# Side-chain swaps in a minibinder against a Lactococcus Ig domain-containing protein

The starting design was an 89-residue minibinder that paired two of its strands with strands of its target, an Ig domain-containing protein from Lactococcus.

Target sequence (possibly one domain of the protein): MESLKISLINLSNGLTNSNSHIQYQGYVQNIGWQNPVQDGTIAGTIGNNLRLEALKINLTGNISKYFSISYRAHVENIGWEPFVTDGIISGTVGKGLRIEAIEIQITLK

Starting design: EVEEREGREVKEEEIRIKFGDGKVTVTAVISKEVPDPDDPDGWLDVGLEVEVTVDVPEDEEAEVDADVSVKNNKLTITIKIKKHKKKKQ

This is the structural model for those sequences.
């Protein structure tokens, strides 16, 4: 896995007037942590053969009153890591291990 | 917060998985009716449509598993990329 995008496409009635975002950040081979991005901006790279090795995801704004987010990475040679939440790292840093899968859970509070 | 007014099941209205152009894109919707805090007899629809895109490596057949489920008020999106080695003749 070399890039990830996450977007909120549609928000319903209770969220339409809120400043709600999905924010995320990738640790990229040879680059390290990129700056956090949000709402459909690419984390990682395309066409450069650079691995995503770790990631962080969090909700910001009014959406976080109604939803929580948890996620985990399947890491090369390790397997699935435990679920983490809100900006906690999933994956590895400085080990050269690729993220091979992701699992993202959005839970209604 | 009243348990009875929160007991409505999450509706899975639409799941889309699209492959192409070196990408896989999963789209899913999660929503719930909740009590309106400003109207004791009212309900609000609280929902979002989320889209997750990951890249598939160029010039390789990649096996991509994507799964979406809704259980226990939880939307789960799983995306796995498994590379196929290109066979030589």
């Amino acid at each position: 896995m070399e890039s990830l995008k996450i977007s909120l496409i549609n928000l319903s009635n209770g969220l339409t007037n809120s400043n709600s975002h999905i924010q995320y950040q990738g640790y990229v081979q040879n680059i390290g942590w990129q700056n956090p991005v949000q709402d459909g901006t690419i984390a990682g790279t395309i066409g450069n053969n650079l691995r995503l090795e770790a990631l962080k995801i969090n909700l910001t704004g009014n959406i976080s009153k109604y939803f929580s987010i948890s996620y985990r990475a399947h890491v090369e040679n390790i397997g699935w890591e435990p679920f983490v939440t809100d900006g906690i790292i999933s994956g590895t840093v400085g080990k050269g291990l690729r993220i091979e899968a992701i699992e993202i859970q959005i839970t209604l509070k | 917060e009243v348990e009875e007014r929160e007991g409505r099941e999450v509706k899975e209205e639409e799941i889309r998985i699209k492959f192409g152009d070196g990408k896989v894109t999963v789209t899913a919707v999660i929503s719930k009716e909740v009590p309106d805090p400003d109207d004791p007899d009212g309900w609000l629809d609280v929902g979002l449509e989320v889209e997750v895109t990951v890249d598939v490596p160029e010039d390789e057949e990649a096996e991509v598993d994507a799964d979406v489920s809704v259980k226990n008020n939880k939307l789960t999106i799983t995306i796995k990329i498994k590379k196929h080695k290109k066979k030589k003749q």

All structures and binding effects described here were computed, and experiments would be needed to confirm them.

Binder strand 3 ran along the target's N-terminal segment, making backbone hydrogen bonds between target K5 and S12. Its L48, V50 and V52 lay against a hydrophobic surface formed by target I6, I63, F67, I104 and I106. Binder strand 5 and the preceding loop paired with the target's C-terminal segment, from E100 to L108.

Each variant was compared with the baseline, the best design up to that point. Residues belong to the binder unless marked as the target's.

## 1. V10A+V52F+K74R

Loop residue V10 had no stable target contact, V52 touched target I6 and I104, and K74 on strand 5 lay against target Q105 and T107. In this variant, binding was predicted to be as strong as in the baseline, which was kept.

F52 also reached target L4 and I102, R74 hydrogen-bonded to target T107, and A10 grazed target L108. The hydrophobic surface apparently had room for an aromatic ring, without net benefit in this combination.

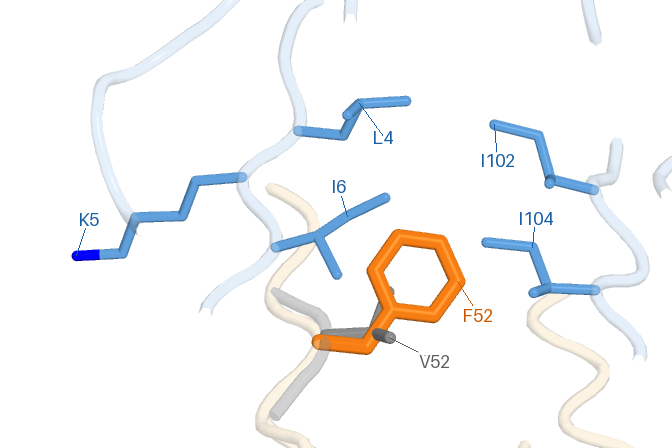
V52F beside target L4, K5, I6, I102 and I104, with the old side chain gray, the new one orange and target residues blue. These views use one predicted model apiece and draw its polar contacts as dashes; the discussion ignores those that don't recur across predictions.

## 2. L48F+E51V

On strand 3, L48 contacted target I63, F67 and I106, while E51 paired with the backbone of target S7 and touched target I9. Predicted engagement with the target remained steady, and neither swap was adopted.

F48 extended to target L8 and L11, and V51 kept the glutamate's contacts. Losses elsewhere, including the backbone bond from E49 to target N10, may have offset the extra packing.

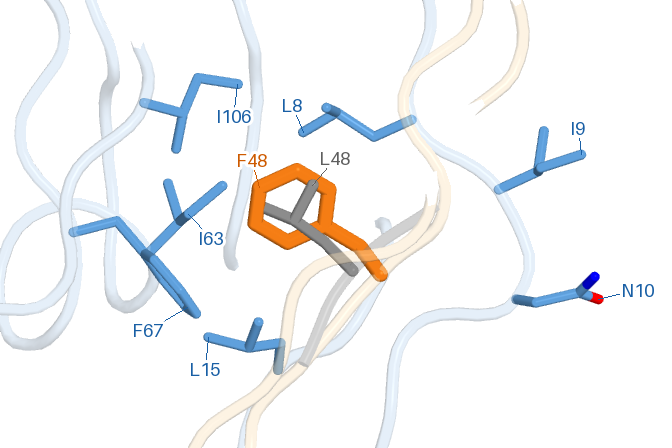
L48F with target L8, I9, N10, L15, I63, F67 and I106.

## 3. K32E+E51Q+D55N

K32 on strand 2 rested against target L108, E51 paired with target S7, and D55 on strand 3 hydrogen-bonded to target S3. Under these swaps, modelled binding was essentially unaffected, so the baseline stood.

E32 and Q51 preserved the earlier contacts, which presumably did not depend on charge. N55 made backbone bonds with target E2 and S3 and touched target I46, apparently exchanging one set of contacts for a comparable one.

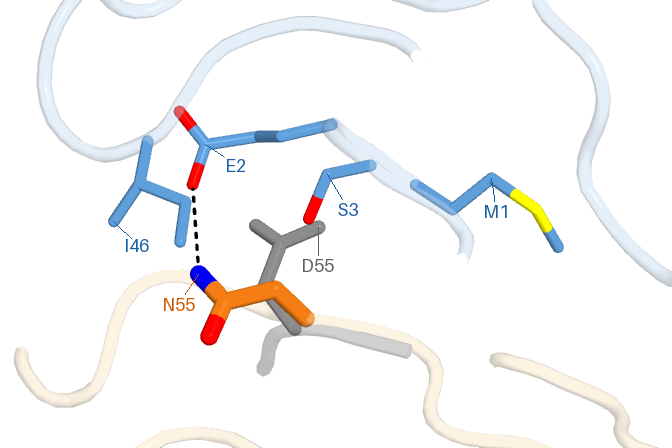
D55N with target M1, E2, S3 and I46.

## 4. D45N+V54S+L75K

On strand 3, the backbone of D45 bonded to target S12, and V54 touched target M1. On strand 5, L75 paired with target I106. Together the swaps enhanced predicted affinity, and the variant became the baseline.

The binder shifted on the target. N45 added a bond to the backbone of target S12, and S54 hydrogen-bonded to target E2. On strand 2, S31, K32 and V34 gained contacts with target N10, I106 and F67, respectively. However, G47 lost its bonds to target S12, and K75 no longer paired with target I106. The new seating may explain the gain, which cannot be assigned to any single swap.

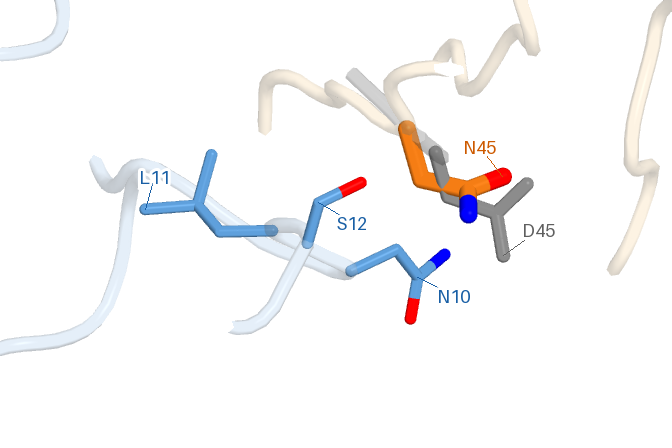
D45N with target N10, L11 and S12, the old binder superimposed on the new pose.

## 5. E13R+K75L

E13 on strand 1 had no lasting target contact, and K75 only brushed target I104 and Q105. In short, the prediction was better binding, and both swaps were carried forward.

The restored leucine lay against target I106 and regained its backbone bond, while nearby N73 paired again with target L108. R13 made no steady contact. Repair of the strand pairing is the likelier explanation, although a longer-range effect of the charge reversal cannot be excluded.

In this baseline, strand 3 sat about two residues from its starting register, with E49 opposite target S7 and E51 opposite target K5.

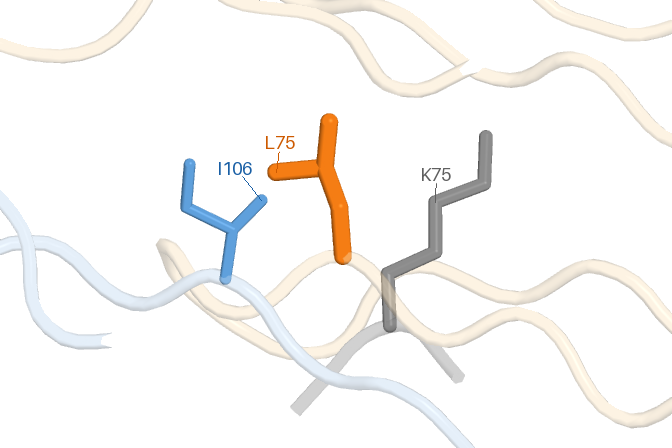
K75L with target I106.

## 6. N45S+E49Y

N45 and E49 held target S12 and S7, respectively, through the backbone of strand 3. The variant was computed to bind about as strongly as the baseline and was not kept.

Both pairings survived, and S45 added a hydrogen bond to the backbone of target N10. Reliance on main-chain atoms probably made these positions tolerant.

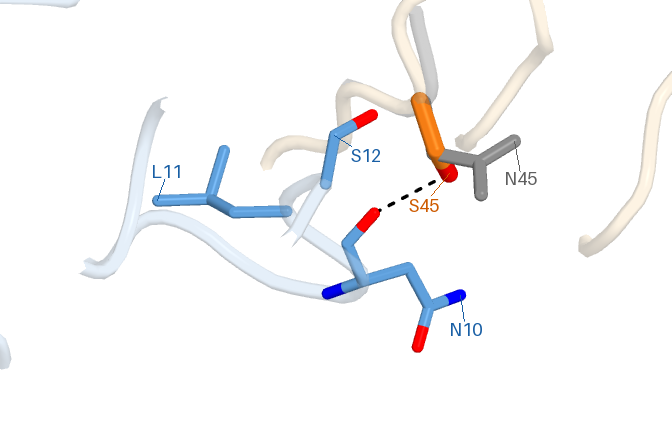
N45S with target N10, L11 and S12.

## 7. V34M+L75M

V34 on strand 2 touched target F67 and L108, while L75 met target I106 through both backbone and side chain. Modelled engagement held steady, leaving the baseline in place.

M34 retained only target F67, but neighbouring P35 picked up target L108. M75 reproduced the leucine's contacts, suggesting that a flexible hydrophobic residue of similar size could stand in.

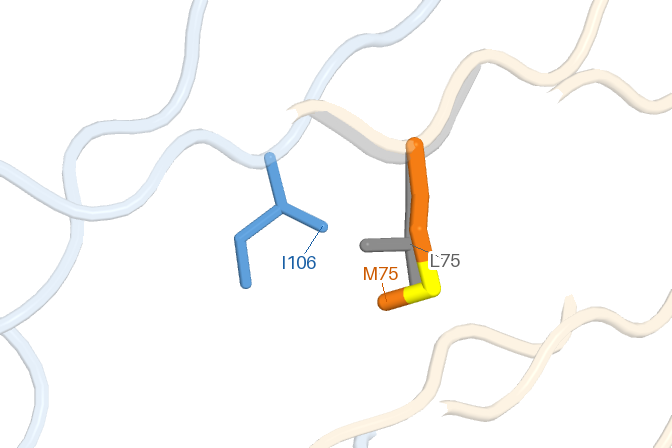
L75M with target I106.

## 8. K74T+L75S

On strand 5, K74 lay across target Q105 and T107, and L75 against target I106. Under this pair of swaps, predicted binding was unaffected, and the baseline was retained.

T74 kept both contacts and hydrogen-bonded to target T107. S75 gave up side-chain packing but preserved the backbone bond to target I106, implying that pairing mattered more here than hydrophobic bulk, unless T74 compensated.

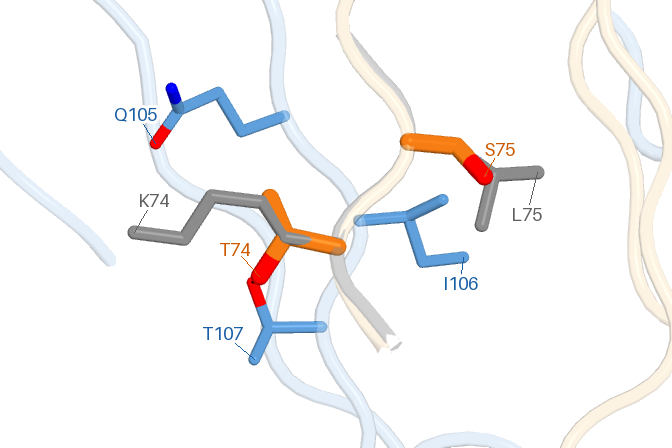
K74T+L75S with target Q105, I106 and T107.

## 9. N45D+S54A+P57K

N45 paired with target S12, S54 hydrogen-bonded to target E2, and loop residue P57 scarcely reached target N49. The swaps were neutral for predicted affinity and were not adopted.

D45 kept both bonds to target S12, so asparagine was not needed to maintain them. A54 lost the hydrogen bond, while K57 settled against target N49. Small size at position 54 may have counted for more than the hydroxyl group.

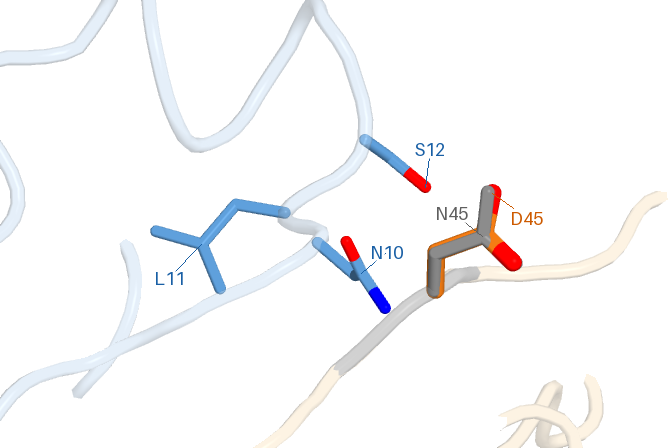
N45D with target N10, L11 and S12.

## 10. D38N+L75Y+K82Q

Loop residue D38 lay against target Y66 and hydrogen-bonded to it. On strand 5, L75 engaged target I106 and K82 grazed target E100. The prediction came down to worse binding, and the swaps were discarded.

N38 kept its hydrogen bond but lost its packing, whereas Y75 and Q82 retained the old contacts. On strand 3, L44 parted from target F67, and V46 and L48 from target I106. The bulky tyrosine may have disturbed this hydrophobic cluster, though D38N could also have contributed.

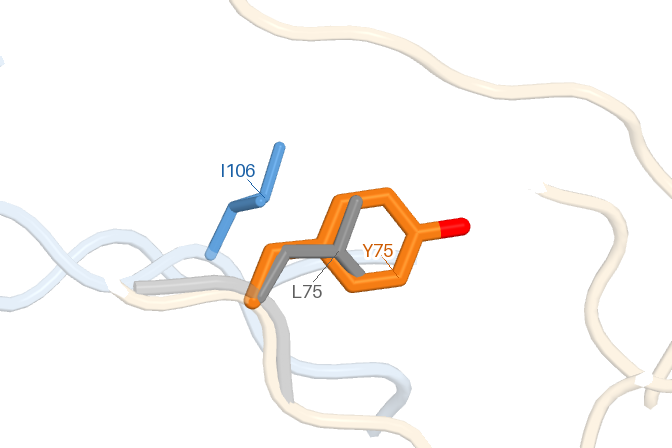
L75Y with target I106.

## 11. P35H+T53G

P35 on strand 2 brushed target L108, while T53 on strand 3 paired with target E2 and S3 and touched target I46. This variant was expected to bind as tightly as the baseline, which stayed.

H35 remained peripheral. G53 kept the pairing and added a backbone bond to target S3. K23 and D55 took up contact with target I46, perhaps replacing the missing threonine side chain.

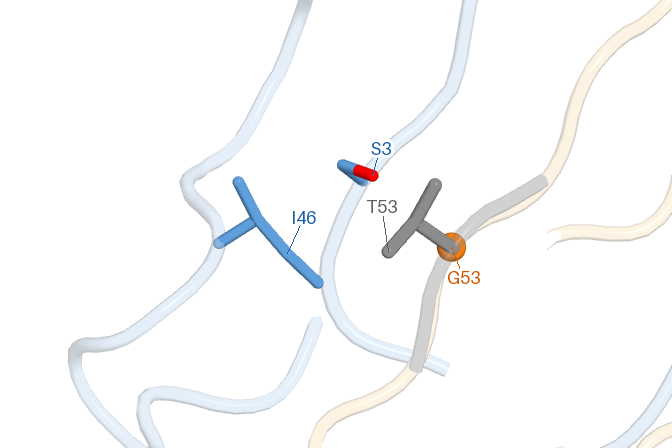
T53G with target S3 and I46.

## 12. I30L+E51D+D55E

I30 on strand 2 grazed target I9, and E51 formed a salt bridge with target K5. D55 sat against target E2 and hydrogen-bonded to the backbone of target G47, N48 and N49. Computed engagement stayed level, and the baseline was unchanged.

L30 still made only marginal contact. The shorter D51 lost the salt bridge, the longer E55 lost the bond to target N48, and S54 released target E2. The backbone bonds at positions 51 and 55 persisted, which may explain why these losses were tolerated.

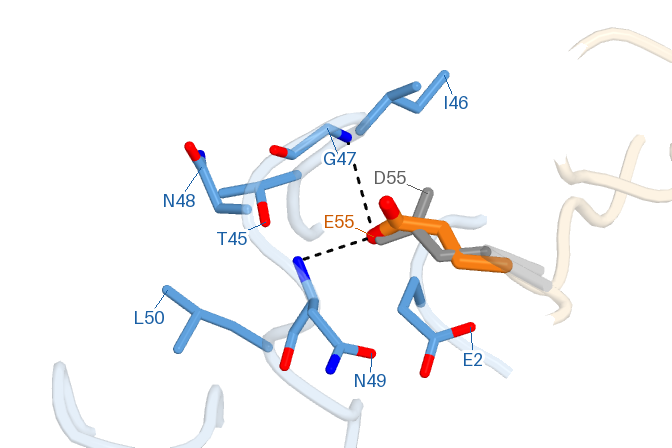
D55E with target E2, T45, I46, G47, N48, N49 and L50.

## 13. K74Q+L75M

K74 contacted target Q105 and T107, and L75 paired with the intervening target I106. With these swaps, modelled binding was unaltered, and neither was kept.

Q74 hydrogen-bonded to both polar target residues, and M75 again behaved like leucine. The new bonds may have gained little because such groups also bond well to water.

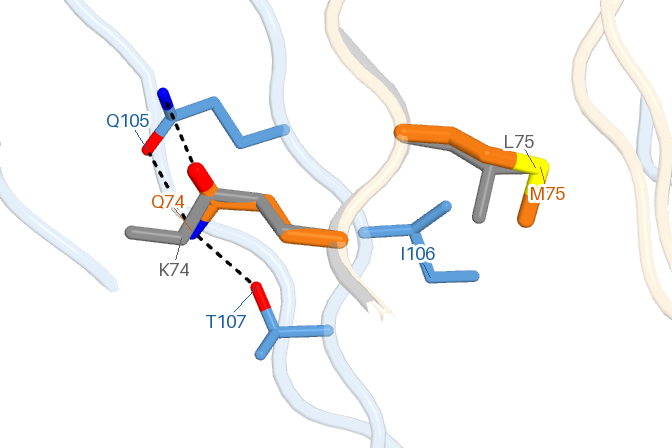
K74Q+L75M with target Q105, I106 and T107.

## 14. I30S+K83P

I30 lightly touched target I9. K83 on strand 5 formed a salt bridge with target E2, while lying near the like charge of target R98. The swaps reduced predicted affinity and were dropped.

S30 still grazed target I9, but P83 had no stable target contact. Proline removed the salt bridge and, lacking a backbone NH, may have distorted the strand. An effect of I30S on the binder's own packing was also possible.

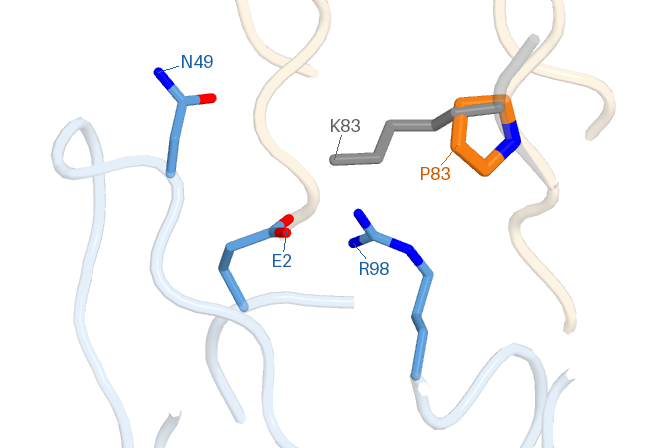
K83P with target E2, N49 and R98.

## 15. N45Y+E51I

N45 paired with target S12, and E51 held target K5 by a backbone bond, packing and a salt bridge. The variant's predicted hold on the target matched that of the baseline, which was retained.

Y45 kept both bonds, and I51 kept its pairing and packing without the salt bridge. As in variant 12, that charge pair appeared dispensable.

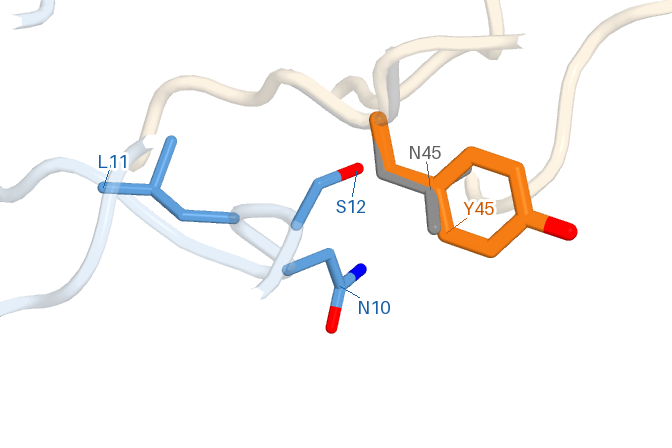
N45Y with target N10, L11 and S12.

## 16. V46I+S54Y+K80L

On strand 3, V46 nestled among target L11, F67 and I106, and S54 bonded to target E2. K80 on strand 5 touched target A101. In brief, binding was predicted to be worse, and the baseline stood.

I46 exchanged target L11 for target I63, Y54 lay against target M1 instead of bonding to target E2, and L80 kept the lysine's contact. V52 lost target I102. Because alanine had been tolerated at position 54, tyrosine's bulk is a likelier cause than the missing hydrogen bond, though the other swaps were not tested separately.

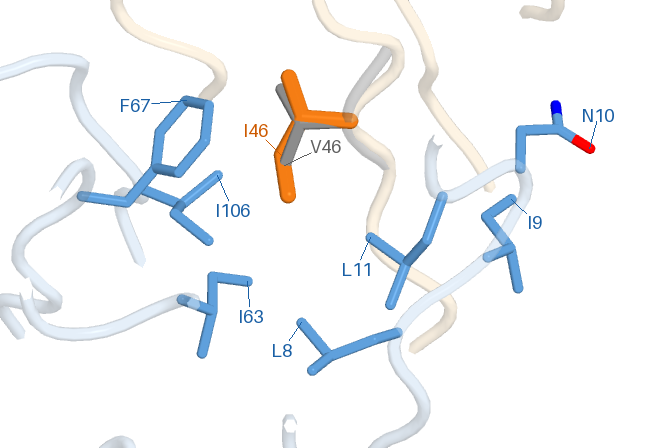
V46I with target L8, I9, N10, L11, I63, F67 and I106.

## The final design and what the target favors

The best design was variant 5, which differed from the start by E13R+D45N+V54S. It was predicted to bind far better than the starting design, with a confidently modelled interface.

Final design: EVEEREGREVKEREIRIKFGDGKVTVTAVISKEVPDPDDPDGWLNVGLEVEVTSDVPEDEEAEVDADVSVKNNKLTITIKIKKHKKKKQ

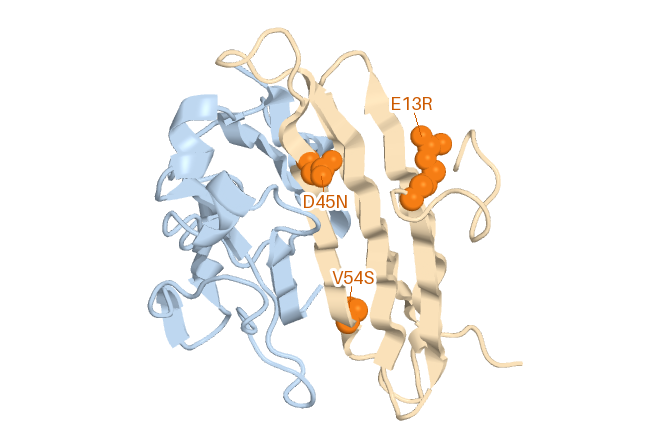
The final complex, with the target pale blue, the binder pale orange and side chains that differ from the start as orange spheres.

The predictions favor a binder that pairs with both terminal segments of the target. Alternate binder residues from 45 to 53 follow the target from S12 back to E2, while those from 73 to 81 follow it from L108 back to E100. Hydrophobic side chains at 34, 44, 46, 48, 50 and 52 cover the surface around target F67, I102, I104 and I106. Polar contacts complete the interface: D38 meets target Y66, an acidic residue at 55 bonds to the target's G47–N49 loop, and K83 bridges to target E2.

The predictions also favor a small residue at 54, such as serine or alanine, and one at 75 that preserves pairing without crowding, such as leucine, methionine or serine. Positions 45, 49, 51, 53 and 74 accepted different side chains, and extra hydrogen bonds there brought no computed gain once the strands were seated. The changes to avoid are tyrosine at 54 or 75, lysine at 75 and proline at 83, although each caution rests on variants that carried more than one swap.